Q: The target is the VRR-NUC domain-containing protein from Eggerthellaceae: MRESKMQRDCIEWARKRYGADLLLVNIHGGGWSNKGFPDLLAMANGKVLAIELKGDSGYKVQPDQLVWQNRFAKSNTDYAVCTSLDEFKEKIREVFHL

The starting antibody Fv, numbered sequentially along each chain, is: VH: QVQLQHSGGGLEQPGGSLRISCAASGFNVGDYRMSWVRQAPGKGLQWVSTIESESDKAHYADSVRGRFTVSRDTSKNMVYLQMNSLRVEDTALYYCVKMGFTNGFWGQGTLVTVSS VL: DIQMTQSPATLSVSPGETVTLSCRASQSIALRLAWYRHKAGQAPMILVSGVSNRQSGAPARFSGSGYGTEFTLTITSLQSEDFAVYYCLQDLAHPYTFGQGTKVEVK

Co-folded model of the target and the binder:
């Protein structure tokens, strides 16, 4: 419930705020996506950011997510876990400077 | 250039109240999580409180919940910590911290002493 | 609560040495790990955020690595200003928690 609402709010905010200047791909809900892959990819100005959205405190990162975190680190691809809409906004601003 | 300038520290009695402040320049305090972190004499660092960016949702360590309130005034670019029902164990150097995924920054701190 | 455990508690070394400091989390923290250097009488200085992202102003001799629950900070060619206490912090979940610190002191 809270996580799915947060994802909708993040996508809505980003698309309203940036339109075509930020490419935002929603991976969540794909029928055959790689297990543990982050919920969103954001792209602008030649940069890629992978974003995992998690609800409130107390959640744990799943084993398949750890595999992807390591892959992003090794490829020097920006990756973040955001636990609120505020953190998502903050991370987008920091990475893309839009 | 990012700067965090502290004010409001001092000596209080147990049960008393004190407000400490942090004036920011070089960034907007509404755009980042802002935290208070303290260090008691001879001890390590302890997280006290965080106010989230934009929404003003606040979070507190168990030891201060119900007694301390973090807030900010974006028009003055200030962060505040209101400390009520002070205890001797609240004696510490209190730091204002700009959080962020990349560009964190710490103020120099302000001393709060609670003794009878 | 997520516990952060640092080791060693104290490290006695000479200038110019390379040292590695360890930080363990009680559960995965999703790369939400930062390292700070704290010299007495000064504000803590952020060195690394997001496990491995060196902060502007942090000397290039500092590097971070790790994933899951195991993290390290490496200091190559240790300088005089590096004799200090080092803390790791998780900022994934409230309460945010620091390790107890590693004191790096001159041999």

A: Every structure and binding outcome here is a computed prediction, with no assay behind it.

Q: VH Ser55, in CDR-H2, hydrogen-bonds to the target's Asp86 through both backbone and side chain. Is S55Y likely to make the binder stickier?

A: No, likely less sticky, so the starting design stays. The candidate has no reliable pose, but a bulky ring probably cannot reproduce serine's close approach to Asp86.

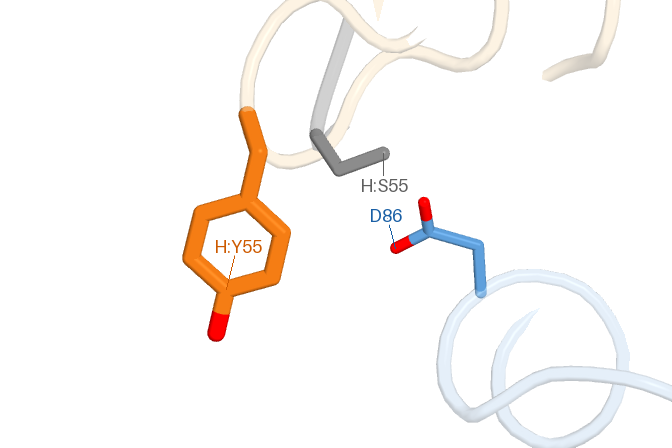
VH S55Y near Asp86, laid onto the earlier pose, with the old side chain gray, the new one orange and target residues blue. Only one of the repeated predictions is pictured each time, with dashes for its possible hydrogen bonds; the discussion ignores those that don't recur across predictions.

Q: VH Arg33, in CDR-H1, forms a salt bridge with the target's Glu90. What happens to binding with R33Q?

A: Predicted binding decreases, and the placement becomes uncertain. Neutral glutamine cannot form that salt bridge, which may explain the loss.

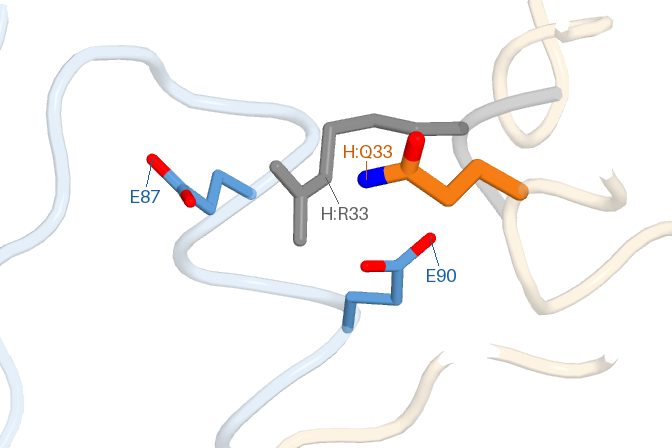
VH R33Q with the target's Glu87 and Glu90.

Q: VH Phe101, in CDR-H3, rests against the target's helical Glu87, Glu90, Lys91 and Glu94, and its backbone bonds to Glu94. Suppose F101H joins R33K as VH R33K/F101H. Would this be a poorer binder?

A: Yes, a much poorer one in prediction, with no dependable pose. Lysine keeps the charge but lacks arginine's reach, and histidine is smaller and more polar than phenylalanine. Either could be responsible.

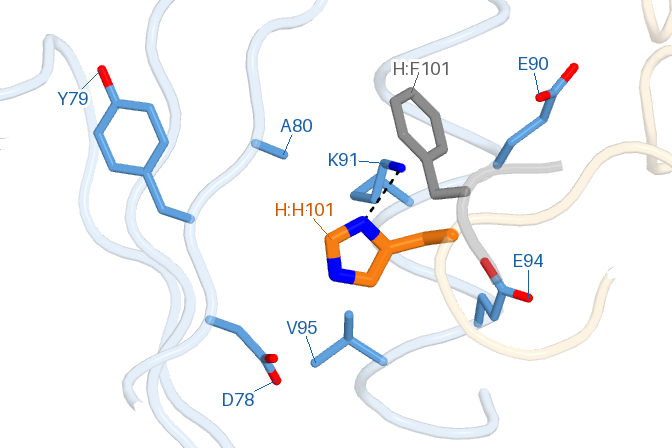
VH F101H with target residues including Glu90, Lys91 and Glu94.

Q: VL Asn53, in CDR-L2, has no lasting contact with the target. Does N53K help or hurt?

A: It is predicted to help, and this becomes the best design so far. Lysine forms a salt bridge with Asp78 on a target loop, apparently putting an idle position to work.

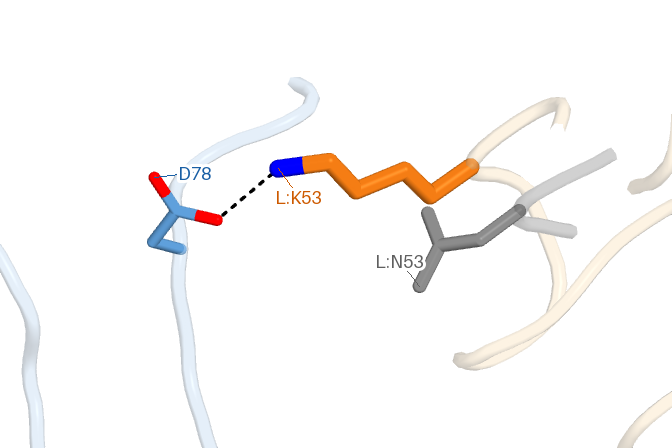
VL N53K with the target's Asp78.

Q: VL Ser28, in CDR-L1, lies against the target's Val61, while VL Ser52 only grazes Ala73 and Asn76. Is S28D/S52P likely to make the binder stickier?

A: No, likely less sticky than the best design so far. Asp28 bonds to the Val61 backbone and Pro52 meets Ala73. VH Asn103 gains contact with Glu94, but VH Tyr32, Glu52 and Phe101 each lose some packing. The local gains may cost fit elsewhere, though neither edit can be singled out.

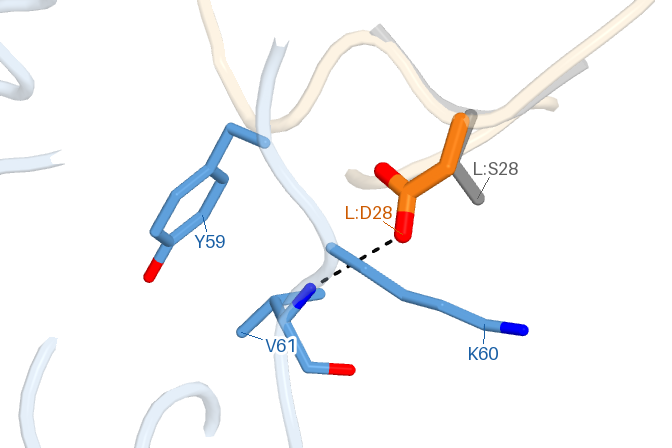
VL S28D with the target's Tyr59, Lys60 and Val61, the old binder laid onto the new pose.

Q: VL Leu31, in CDR-L1, nestles among the target's Gln69, Ala73 and Tyr79. What does L31Y do to binding?

A: Computed binding falls sharply. Tyrosine bonds to the backbone of Gln69 and Asn70 but loses Tyr79, while VH Phe101 loses Ala80 and VL Leu92 loses Val81. The larger ring seems to ease the binder away from that target strand.

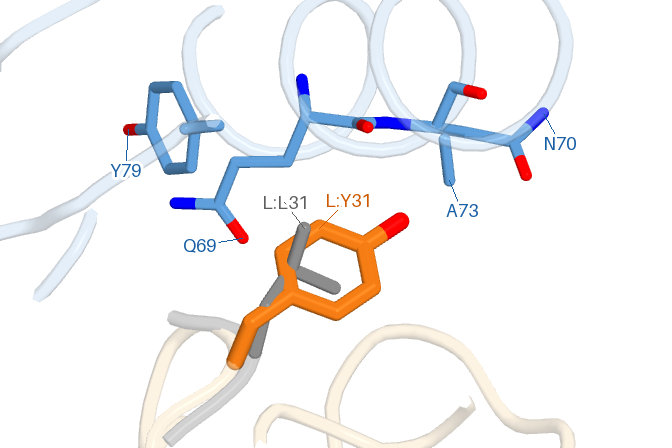
VL L31Y with the target's Gln69, Asn70, Ala73 and Tyr79.

Q: VH Ser53, in CDR-H2, hydrogen-bonds to the backbone of the target's Asp86. Would S53K make a poorer binder?

A: Yes, a far poorer one is predicted, without a settled pose. Despite the acidic residues nearby, lysine may be too long for this spot, and the target's Lys89 and Arg93 could repel it.

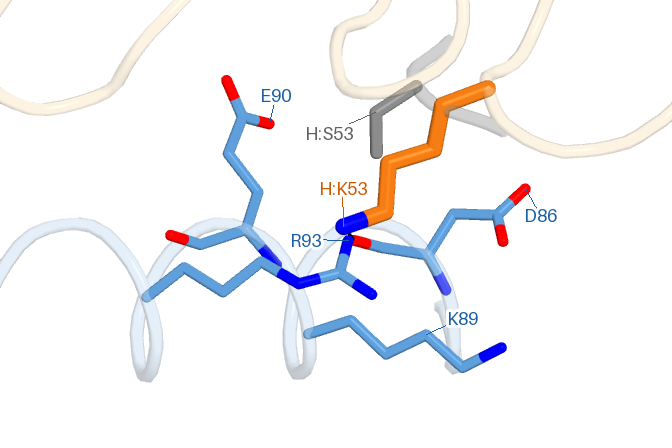
VH S53K with the target's Asp86, Lys89, Glu90 and Arg93.

Q: VH Phe101 now also touches the target's Ala80, and VH Thr102 bonds through its backbone to Glu94. Does F101W/T102K help or hurt?

A: It hurts badly in the prediction, leaving no trustworthy pose. Two larger side chains together may disturb the CDR-H3 backbone that holds Glu94, but their effects cannot be separated.

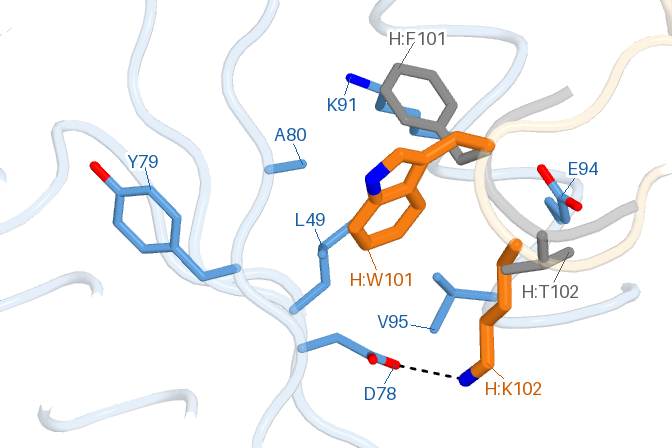
VH F101W/T102K with target residues including Ala80, Lys91 and Glu94.

Q: VH Phe101 spans the gap from the target's Ala80 to its helix. Is F101L alone likely to make the binder stickier?

A: No, likely much less sticky. Leucine keeps Glu87, Lys91 and the backbone bond to Glu94, but no longer packs against Ala80, Glu90 or Glu94. Being hydrophobic seems insufficient without the ring's broad surface.

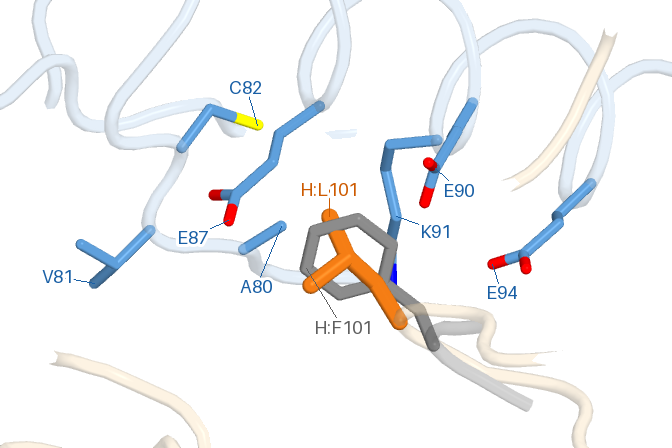
VH F101L with target residues including Ala80, Glu87 and Lys91.

Q: Three of VH Phe101's target partners are glutamates. What happens to binding with F101R?

A: Predicted binding drops steeply, and no clear pose emerges. The ring probably lies on the hydrocarbon stems of those side chains, a poor setting for a charge, especially beside the target's Lys91.

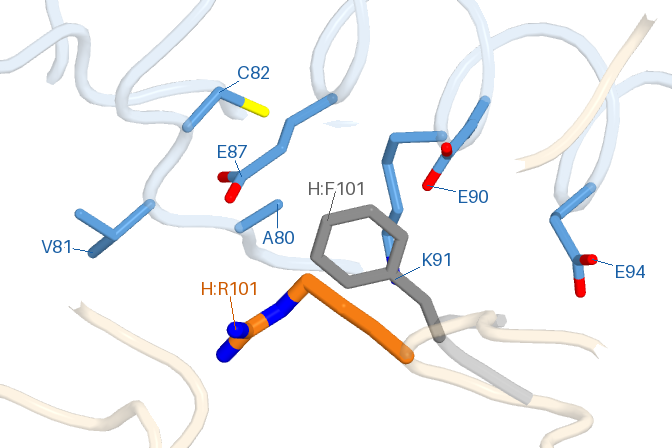
VH F101R with target residues including Glu87, Glu90, Lys91 and Glu94.

Q: VH Asp31, in CDR-H1, makes a backbone hydrogen bond to the target's Arg93. VL His94, in CDR-L3, has no consistent contact. Suppose VH D31E/VL H94Y were present. Would the binder be poorer?

A: No, it is predicted to be better, and both edits join VL N53K in the best design so far. The longer Glu31 packs against Arg93, while Tyr94 has no consistent contact either. That packing could contribute, but neither edit is tested alone.

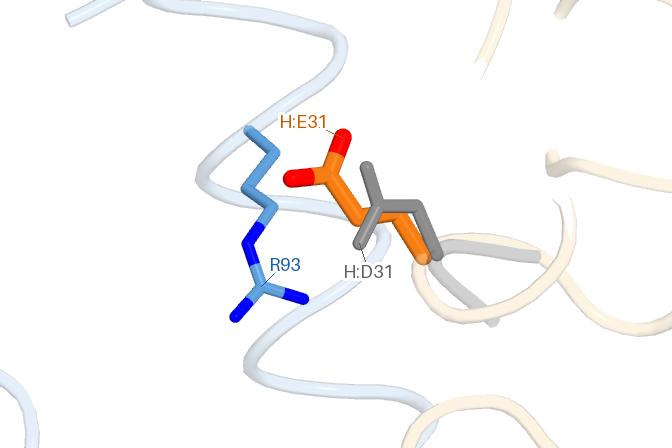
VH D31E with the target's Arg93.

Q: Beside VH Ser53 and its bond to the Asp86 backbone, VH Glu54 forms salt bridges with the target's Lys89 and Arg93, though it sits near Asp86's like charge. Does S53N/E54Q help or hurt?

A: It is expected to hurt greatly. Asn53 keeps the backbone bond, but Gln54 only brushes Asp86 and Lys89, and VL Leu31 loses Ala73. Losing both salt bridges plausibly outweighs any relief from repulsion, although asparagine's extra bulk may also matter.

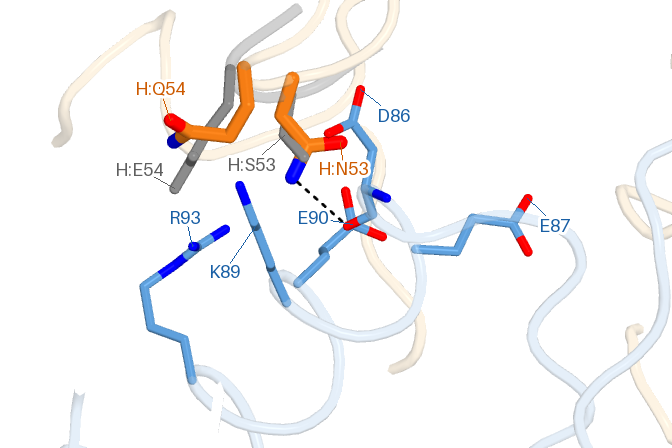
VH S53N/E54Q with target residues including Asp86, Lys89 and Arg93.

Q: VH Phe101 sits between the target's Ala80 and the helix, and VL Leu31 touches Gln69, Ala73 and Tyr79. Is VH F101W/VL L31F likely to make the binder stickier?

A: No, likely less sticky. Tryptophan adds packing against Cys82 and Glu94 and a bond to the Glu87 backbone, while Phe31 loses Ala73 and VL Tyr67 loses Asn70. Tryptophan can therefore fit in this model, but more contact does not ensure a gain. Either edit could carry the cost.

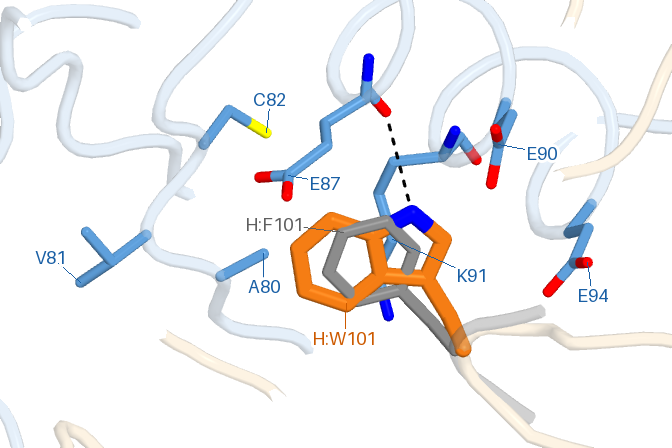
VH F101W with target residues including Ala80, Cys82, Glu87 and Glu94.

Q: VH F101Y adds just a hydroxyl to the ring that touches the target's Ala80, Glu87, Glu90 and Lys91. What happens to binding?

A: Modelled binding decreases greatly. Tyrosine bonds to Asp78 and meets Val95, keeping Lys91 but leaving Ala80, Glu87 and Glu90. VH Lys98 gains a salt bridge with Glu94, yet VH Arg33 ends up near the like-charged Lys91. The hydroxyl seems to draw the ring out of its seat.

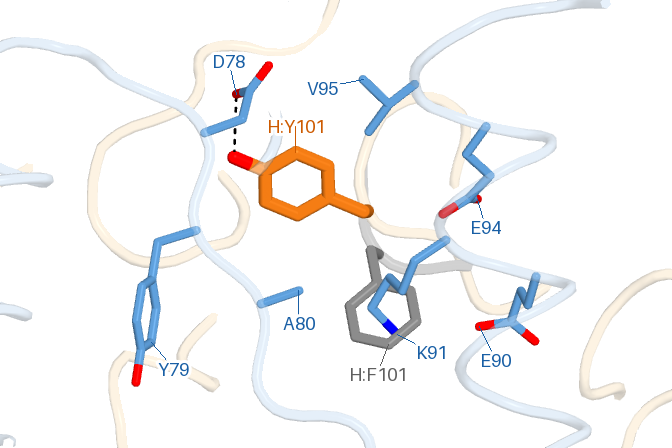
VH F101Y with target residues including Asp78, Lys91 and Val95.

Q: VH Lys57, in CDR-H2, has no stable target contact. Would K57Y make a poorer binder?

A: Yes, a poorer one is predicted. Tyrosine finds no stable partner, and VH Glu54 loses its packing against Lys89. The contacts do not clearly explain the decline.

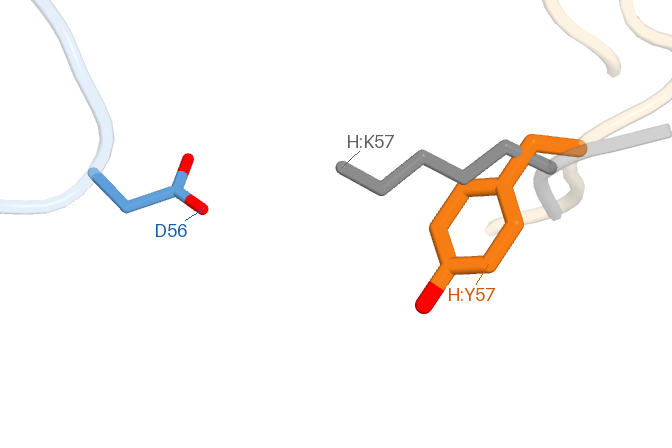
VH K57Y with the target's Asp56.

Q: VH Glu52 and Glu54 both lie near the target's negative Asp86, with Glu54 also bridging to Lys89 and Arg93. Does E52T/E54D help or hurt?

A: It helps in the prediction, and the pair enters the best design so far. Thr52 hydrogen-bonds to Asp86. Asp54, still near Asp86, keeps the Arg93 salt bridge and packs against Lys89, but no longer bridges to it. Trading a repulsion for a hydrogen bond is a plausible reason, though the edits are only seen together.

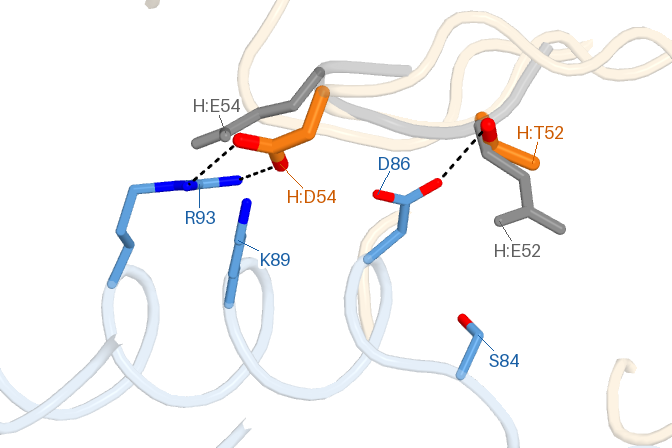
VH E52T/E54D with the target's Ser84, Asp86, Lys89 and Arg93.

Q: VL Lys53 lies against the target's Asp78 and forms a salt bridge with it. Is K53R likely to make the binder stickier?

A: No, likely about unchanged, so lysine stays. Arginine keeps those contacts and adds a bond to the Asn76 backbone. The shared positive charge seems to be what counts.

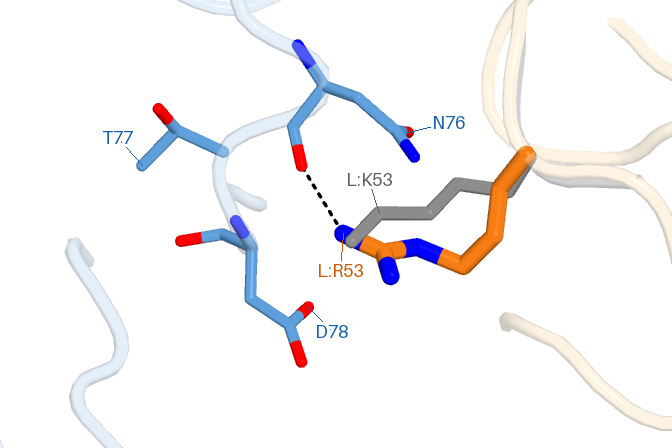
VL K53R with the target's Asn76, Thr77 and Asp78.

Q: Which design is best overall?

A: The one carrying VH D31E/E52T/E54D and VL N53K/H94Y. It is predicted to bind far better than the start, with a confidently modelled interface: VH: QVQLQHSGGGLEQPGGSLRISCAASGFNVGEYRMSWVRQAPGKGLQWVSTITSDSDKAHYADSVRGRFTVSRDTSKNMVYLQMNSLRVEDTALYYCVKMGFTNGFWGQGTLVTVSS VL: DIQMTQSPATLSVSPGETVTLSCRASQSIALRLAWYRHKAGQAPMILVSGVSKRQSGAPARFSGSGYGTEFTLTITSLQSEDFAVYYCLQDLAYPYTFGQGTKVEVK

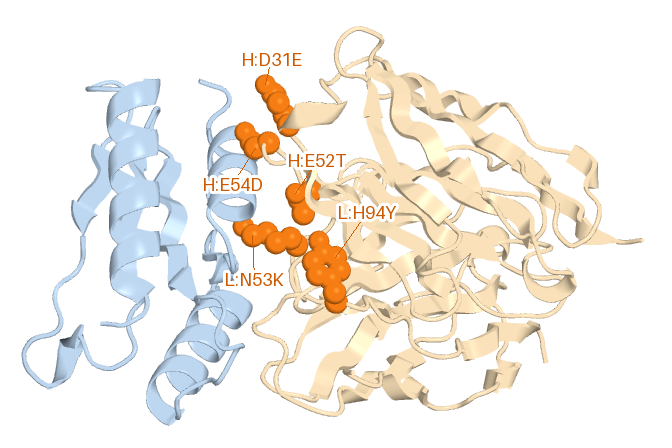
The final complex, with the target pale blue, the binder pale orange and side chains that differ from the start as orange spheres.

Q: What does this target want from a binder?

A: Along the target helix from Asp86 to Glu94, the predictions favor careful charge matching: arginine at VH 33 for Glu90, and an acidic residue at VH 54 for Arg93. Around Asp86 they favor small hydroxyl side chains, threonine at VH 52 and serines at VH 53 and 55. Phenylalanine at VH 101 suits the space between that helix and Ala80, while the backbone of VH 101 and 102 holds Glu94.

On the VL side, they favor leucine at 31 against Gln69, Ala73 and Tyr79, and lysine or arginine at 53 for Asp78. VL Arg32, never edited, bridges to Glu87 and bonds to the Val81 backbone. VH Glu31 and VL Tyr94 are supported only as a pair.

The predictions argue against bulk at VH 53 and 55, removing the charges at VH 33 and 54, aromatic rings at VL 31, and any of the tested replacements for VH Phe101. Extra hydrogen bonds offer little when they come at the expense of existing packing.